Designing a minibinder against a Thermotogota acyl carrier protein

The binder covers a largely helical, acidic surface of acyl carrier protein from Thermotogota, where aspartates and glutamates surround exposed leucine, valine and methionine side chains.

Target sequence: MTKNEVFGQIKKIIVEKFNLEEEEIKLGSSFVEDLGADSLDLVDLVMALEDEFGIKIEENDTDTLKCIEDVVNFIYEKLGGAADEEDVTEDVDEDSDEKVNADELDE

Starting binder, 87 residues: SPYRRALRRQYGKVMPLIRRMLRRGEPVSLFAVRAIMDAVAELARKGGITREQFEEVRRLLGEAVEKSSPEVKRVFRERMEEAERLL

Folding the sequences together gives this model.
Amino acid sequence: MTKNEVFGQIKKIIVEKFNLEEEEIKLGSSFVEDLGADSLDLVDLVMALEDEFGIKIEENDTDTLKCIEDVVNFIYEKLGGAADEEDVTEDVDEDSDEKVNADELDE
Amino acid sequence: SPYRRALRRQYGKVMPLIRRMLRRGEPVSLFAVRAIMDAVAELARKGGITREQFEEVRRLLGEAVEKSSPEVKRVFRERMEEAERLL
């Protein structure tokens, strides 16, 4: 999974658990300070993330997961993070000669 | 009020969490039991949980902590007794 896919899945969980709108959820959103999470919310969120992604989150790790970006990065690393190794191959489609004719389509 | 709406949401979080703990069948951490019992006590203190709901929490959480450490079970029992006095 890419980080964007991880973030999208986490957003769905947070929307459901905190009854928020998707547009209120940003990578920098703090669970406690911005989303209003209490300790019960955090326990529930951790268990939901473990179940959704098939990972284990130890209590020591939960102390480091303060915002959504922390969780995205943590889960991405737990899933291997290597799913997109091929994207280091700079696709040639970006032909640099940008050319590419950006407006070569002039009507 | 937003405060009372938050209390009602808090109860709605307790039961699904306990049911998830039961489905997983794993020992429940001390932190998790404390978090649940803090929520239950606050609900009891503020009138956000009925006696029927409280008894269901006692039953299901009691099952959920059966495989947990003696300390978790002790905290569960003590906190349930304290919260019951707040009903």
């Amino acid at each position: 999974m890419t980080k964007n896919e991880v973030f999208g899945q986490i957003k769905k969980i947070i929307v459901e658990k905190f009854n928020l709108e998707e547009e209120e959820i940003k990578l920098g959103s703090s669970f406690v300070e911005d989303l209003g999470a209490d300790s019960l919310d955090l326990v529930d969120l951790v268990m939901a993330l473990e179940d959704e992604f098939g990972i284990k989150i130890e209590e020591n790790d939960t102390d480091t997961l303060k915002c959504i970006e922390d969780v995205v990065n943590f889960i991405y690393e737990k899933l291997g993070g290597a799913a997109d190794e091929e994207d280091v191959t700079e696709d040639v489609d970006e032909d640099s000669d940008e050319k590419v004719n950006a407006d070569e389509l002039d009507e | 009020s937003p405060y009372r709406r938050a209390l009602r949401r808090q109860y709605g979080k307790v039961m699904p969490l306990i049911r998830r703990m039961l489905r997983r069948g794993e020992p429940v951490s001390l932190f998790a039991v404390r978090a649940i019992m803090d929520a239950v006590a606050e609900l009891a203190r503020k009138g956000g949980i009925t006696r029927e709901q409280f008894e269901e929490v006692r039953r299901l959480l009691g099952e959920a902590v059966e495989k947990s450490s003696p300390e978790v079970k002790r905290v569960f029992r003590e906190r349930m007794e304290e919260a019951e006095r707040l009903l």

At the outset, the binder's first helix lays L17 against target L40, V43, D44 and M47, while K13, R20 and R24 form salt bridges with target D41, D51 and E50, respectively. F31, on the second helix, rests on target S39 and V43. All structures and effects on binding here are computed, reflecting a model's assessment of the interface rather than any measurement. Every substitution is in the binder, and each candidate is compared with the current lead.

1. What does E to L at position 26 do? The modelled interface improves. This loop residue gives up a salt bridge with target K56, and the leucine finds no steady partner. Elsewhere, binder K13 gains a salt bridge with target D38, and binder A39 meets target L40. Removing a negative charge may suit so acidic a target. The candidate becomes the current lead.

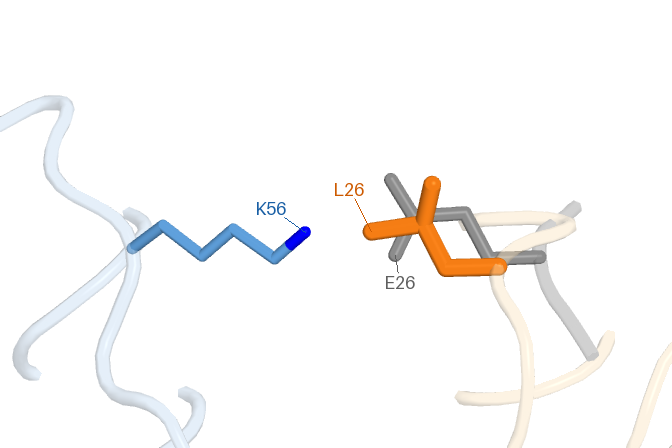
E to L at position 26 beside target K56, with the old side chain gray, the new one orange and target residues blue. Here and below, any dashes link polar atoms that lie close in one sampled model; only those that persist from model to model count as bonds in the text.

2. How does the binder fare with K to H at position 13, L to K at 17, L to H at 30 and F to Y at 31? It is a poorer predicted binder, and its pose shifts. H13 loses the lysine's salt bridges to target D38 and D41, and the new lysine at 17 no longer reaches target V43. H30 keeps a backbone hydrogen bond to target E59, while Y31 trades target S39 and L42 for T62. Lost charge pairing and nonpolar contact could both contribute. The lead stands.

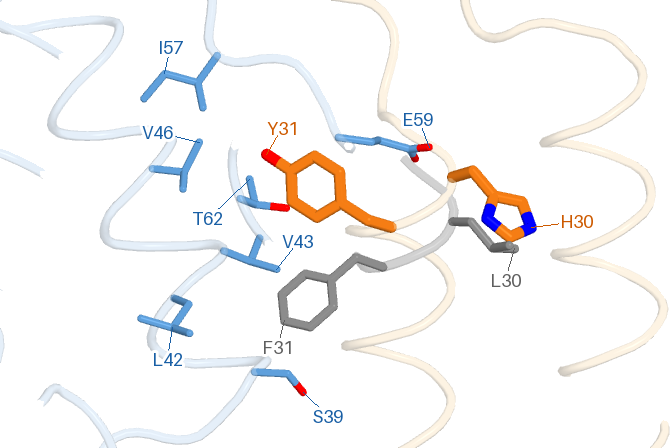
F to Y at position 31 and L to H at 30, with target S39, L42, V43 and E59.

3. What about F to Y at position 31 alone? The substitution is predicted to be neutral. Tyrosine stays against target V43 and still touches E59, but loses S39, L42 and the backbone hydrogen bond to E59. An aromatic ring with an added hydroxyl seems tolerable here, though it offers no advantage, and phenylalanine stays.

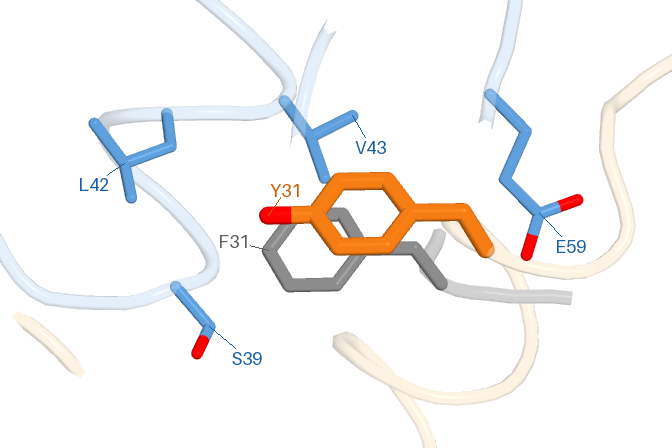
F to Y at position 31, with target S39, L42, V43 and E59.

4. What follows from I to K at position 36? The modelled interface deteriorates sharply, and the binder cannot be placed with confidence. The isoleucine, in the second helix, only grazes target L40, so lost contact explains little. Lysine may bring a charge into a nonpolar environment or disturb the binder's own packing. Isoleucine is retained.

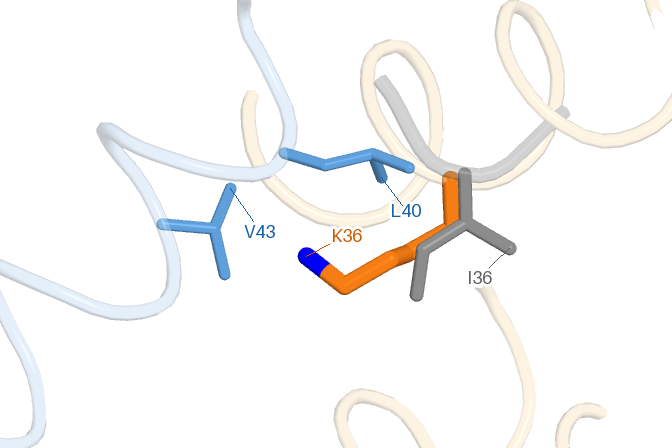
I to K at position 36, laid onto the earlier design's pose, with target L40 and V43.

5. What happens with R to P at position 24, F to I at 31, A to E at 32 and A to N at 39? The set is predicted to be strongly deleterious, leaving no reliable pose. In the lead, R24 pairs with target E50 and D51, F31 and A32 lie against target V43, and A39 touches target L40. Proline can disrupt a helix, and polar groups suit nonpolar partners poorly, but no single cause can be picked out. None is kept.

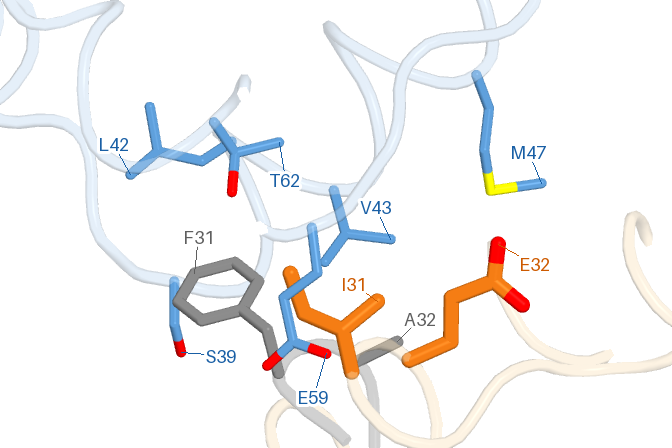
F to I at position 31 and A to E at 32, with target S39, L42, V43 and E59.

6. Where do S to L at position 29 and A to G at 32 take the design? They yield a better predicted binder. The loop serine only brushes target E59, whereas leucine lies against both E58 and E59, plausibly using the nonpolar stems of these glutamates. Glycine gives up most of the alanine's contact with target V43, and binder R24 gains packing against target D51. The two effects cannot be separated, and both substitutions enter the current lead.

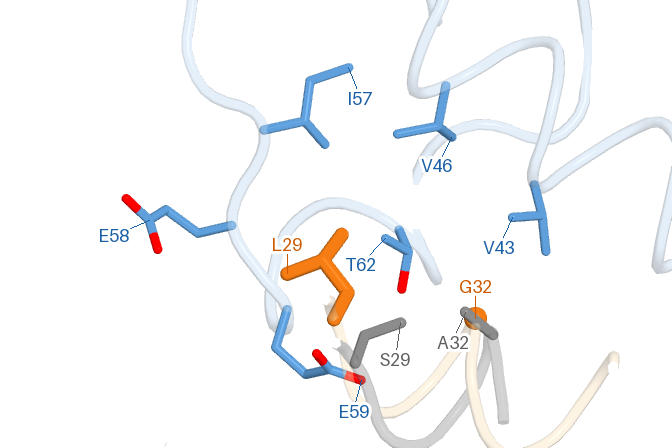
S to L at position 29 and A to G at 32, with target V43, E58 and E59.

7. What comes of K to R at position 13 with R to Y at 24? The modelled interface deteriorates markedly. R13 reproduces the lysine's contacts with target D38, L40 and D41. Y24, however, scarcely reaches target E50, where arginine lies across M47 and D51 and forms salt bridges with E50 and D51. That points to position 24 as the likelier cause, although it is not tested alone. The lead is unchanged.

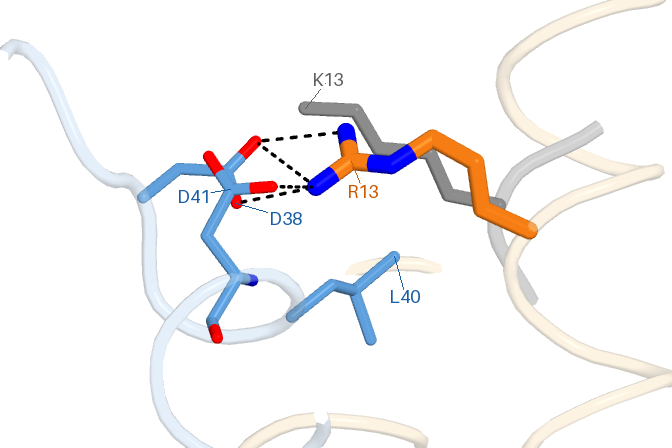
K to R at position 13, with target D38, L40 and D41.

8. How is L to A at position 17 received? It is predicted to be strongly deleterious. Leucine extends from the first helix to target L40, V43 and D44, while alanine manages only a faint touch on M47. Binder K13 gains some packing against target D41, but the methyl group probably leaves too much of the nonpolar patch uncovered. Leucine stays.

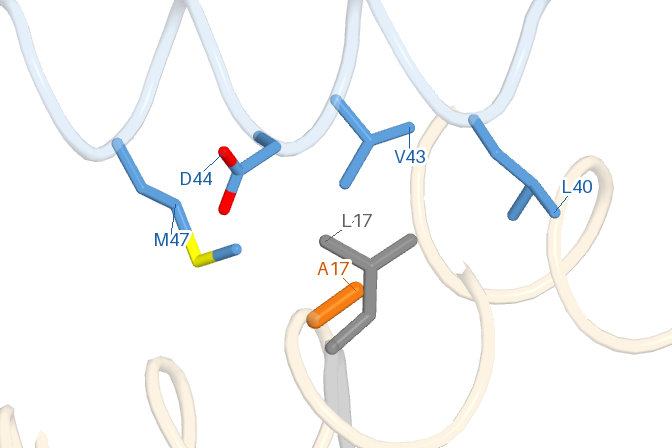
L to A at position 17, with target L40, V43, D44 and M47.

9. What is the effect of Q to R at position 10, K to Y at 13, P to G at 16 and R to E at 19? Together they are predicted to be beneficial. Where glutamine only skims target L40, R10 packs against it and forms a salt bridge with target D38. Y13 gives up the lysine's salt bridges but still covers L40 and hydrogen bonds to target D41, so both acids keep a partner.

Positions 16 and 19 have no steady target contact before or after, though removing proline may affect the helix. Binder P27 gains a backbone hydrogen bond to target K56, while binder L17 and R20 lose contact with target V43 and A48, respectively. Credit belongs to the set, and all four join the current lead.

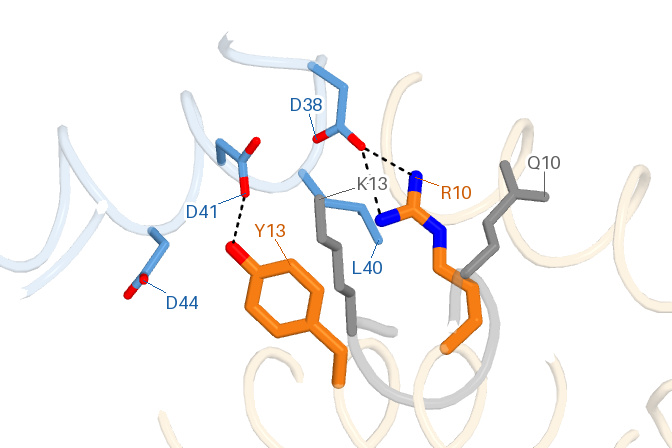
K to Y at position 13 and Q to R at 10, with target D38, L40, D41 and D44.

10. Does L to M at position 30 make a difference? The modelled interface is about as good as before. Both residues hydrogen bond to target E59 through the backbone, which probably makes the side chain less important. Binder P27 loses its bond to target K56 and binder L29 leaves target E58, without evident cost. The lead keeps leucine.

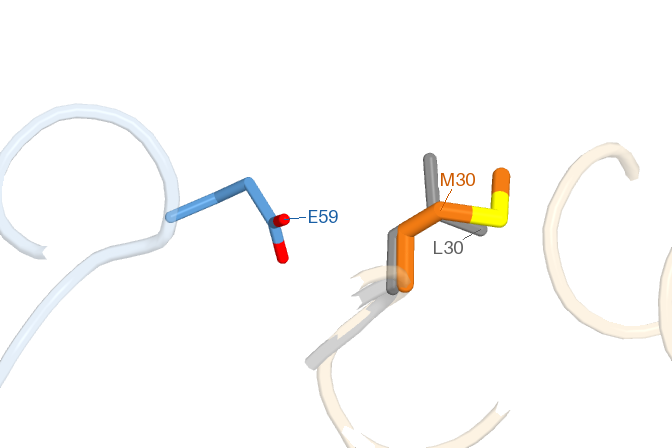
L to M at position 30, with target E59.

11. What results from Y to E at position 13, L to M at 29, L to W at 30 and F to Y at 31? This candidate is a much poorer predicted binder. E13 loses the hydrogen bond to target D41 and most contact with L40, and its charge may be repelled by the nearby aspartates. M29 touches target E59 but not E58. W30 and Y31 lie against E59 without the earlier backbone hydrogen bonds, and Y31 also loses target L42. Any of these may contribute, and none is carried forward.

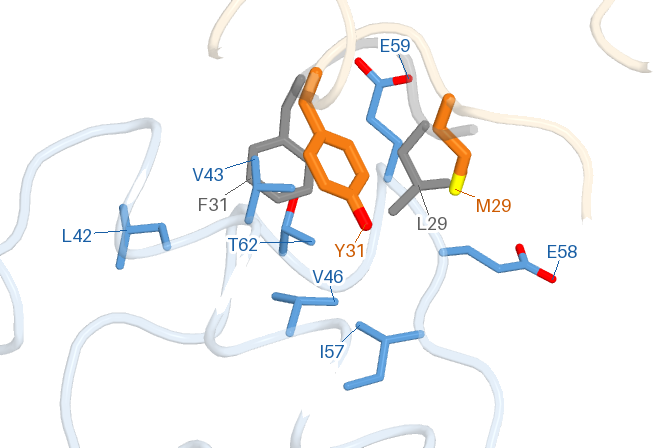
F to Y at position 31 and L to M at 29, with target L42, V43, E58 and E59.

12. How do L to R at position 29 and I to F at 36 play out? The modelled interface deteriorates. R29 leaves target E58 but keeps E59, adding a salt bridge with E50 and a hydrogen bond to the I57 backbone. F36 packs against target L40 and V43, a closer contact than isoleucine makes. Meanwhile, binder R10, P27 and F31 lose contacts with target L40, K56 and V46, respectively. The larger side chains may unsettle the fit, but the contacts give no clear explanation. The lead stands.

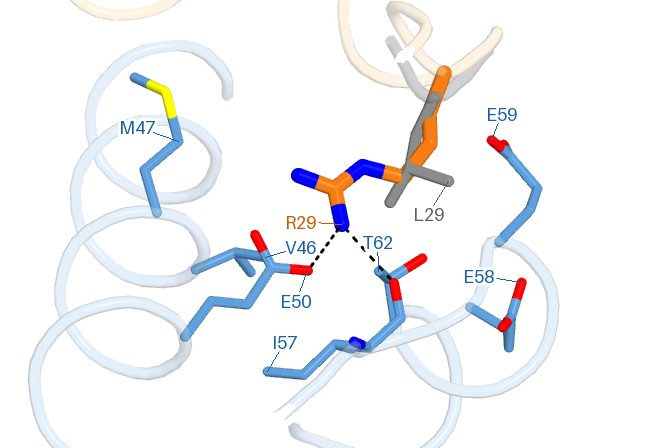
L to R at position 29, with target E50, I57, E58 and E59.

13. What do Y to T at position 13 and R to L at 24 bring? The pair is predicted to be highly deleterious. T13 touches target L40 and D44 but lacks the tyrosine's hydrogen bond to D41. L24 forfeits the salt bridges to target E50 and D51 and hardly meets M47. Leaving acids unpartnered at both ends of the helix's footprint is a plausible cause. Neither is adopted.

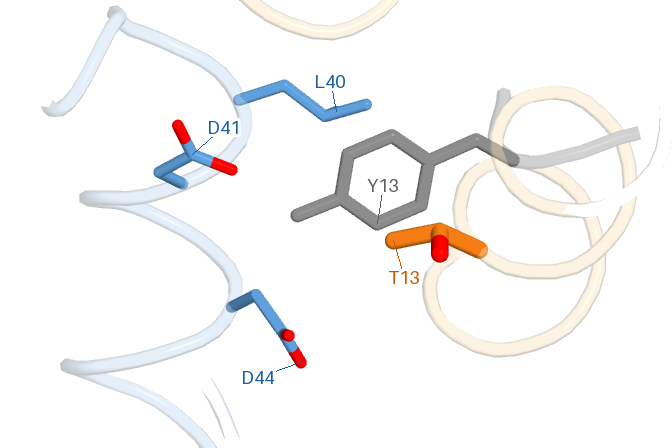
Y to T at position 13, with target L40, D41 and D44.

14. And R to Y at position 20 with R to H at 24? These are predicted to be neutral. The arginines' salt bridges to target D44, E50 and D51 disappear, as does the closeness of binder R20 to the like-charged target K17. Instead, Y20 hydrogen bonds to target D51 and the backbone of M47 and A48, H24 hydrogen bonds to E50 and D51, and both rings rest on M47. Hydrogen bonds and packing can apparently replace charge pairs here, but without a gain the arginines stay.

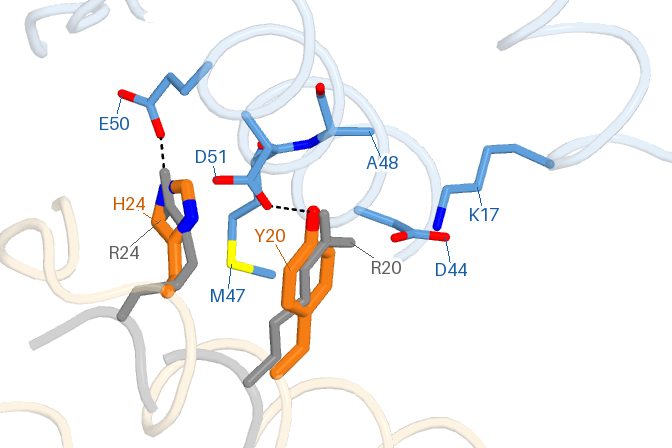
R to Y at position 20 and R to H at 24, with target K17, D44, M47, E50 and D51.

15. What is the result of V to L at position 14, L to A at 17, F to Y at 31 and A to L at 35? The modelled interface deteriorates severely, with no dependable placement of the binder. In the lead, V14 grazes target L40, L17 covers target L40, D44 and M47, F31 contacts target L42, V43, V46 and T62, and A35 sits against target S39. Alanine at 17 is a suspect, given candidate 8, and the added leucines may cause crowding. The set is dropped.

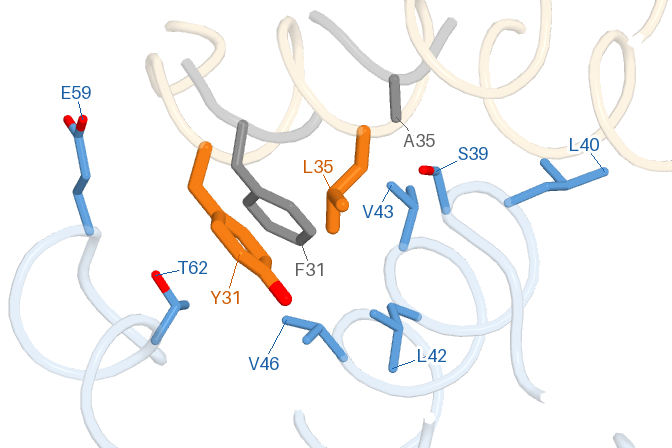
F to Y at position 31 and A to L at 35, with target S39, L40, L42 and V43.

16. How does L to A at position 17 fare alongside R to M at 20? The result is a poorer predicted binder. A17 makes only glancing contact with target L40 and M47. M20 stays against M47 and removes the positive charge near target K17, but loses the salt bridges to D44 and D51. The decline is milder than in candidate 8, though the differing leads prevent crediting methionine. Neither is kept.

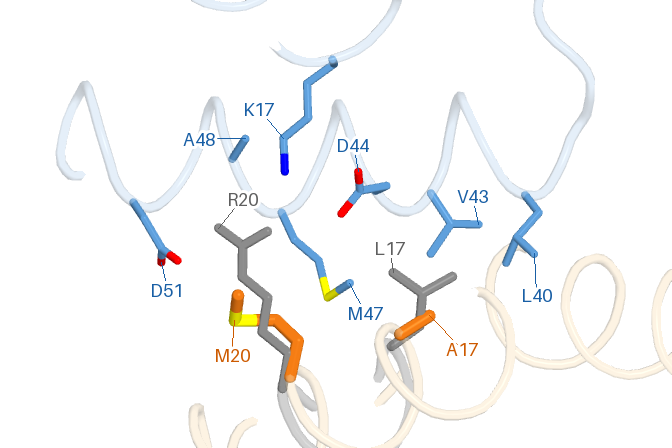
R to M at position 20 and L to A at 17, with target L40, D44, M47 and D51.

The best design overall is candidate 9, which also carries the substitutions from candidates 1 and 6. It is a far better predicted binder than the start, with a confidently modelled interface.

Final sequence: SPYRRALRRRYGYVMGLIERMLRRGLPVLLFGVRAIMDAVAELARKGGITREQFEEVRRLLGEAVEKSSPEVKRVFRERMEEAERLL

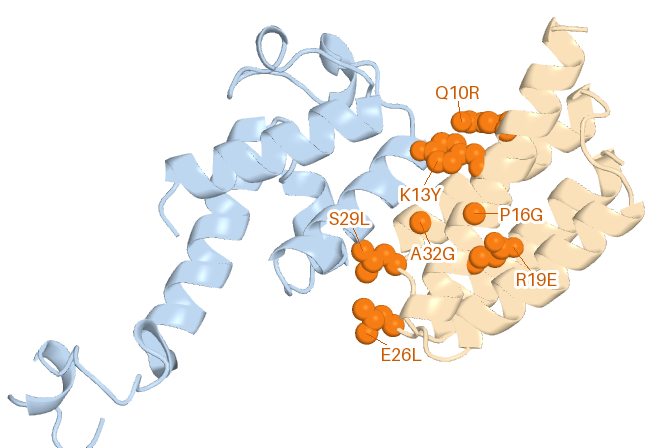
The final complex, with the target pale blue, the binder pale orange and side chains that differ from the start as orange spheres.

For this target, the predictions favor nonpolar cover over the central patch and polar partners for the surrounding acids. Binder L17, M21 and F31 cover target L40, L42, V43, V46 and M47, with leucine preferred to alanine at 17 and an aromatic ring suiting 31. Binder R10 and Y13 engage target D38 and D41, while R20 and R24 pair with target D44, E50 and D51, although hydrogen-bonding tyrosine and histidine together do about as well at 20 and 24. Binder L29 lies along target E58 and E59, the backbone at 30 and 31 bonds to E59, and small alanines at 35 and 39 fit against target S39 and L40.

The clearest things to avoid, by these predictions, are shrinking L17 and putting lysine at 36. Evidence from combined substitutions also argues against an acid at 13 and against side chains at 24 that cannot bond to target E50 and D51.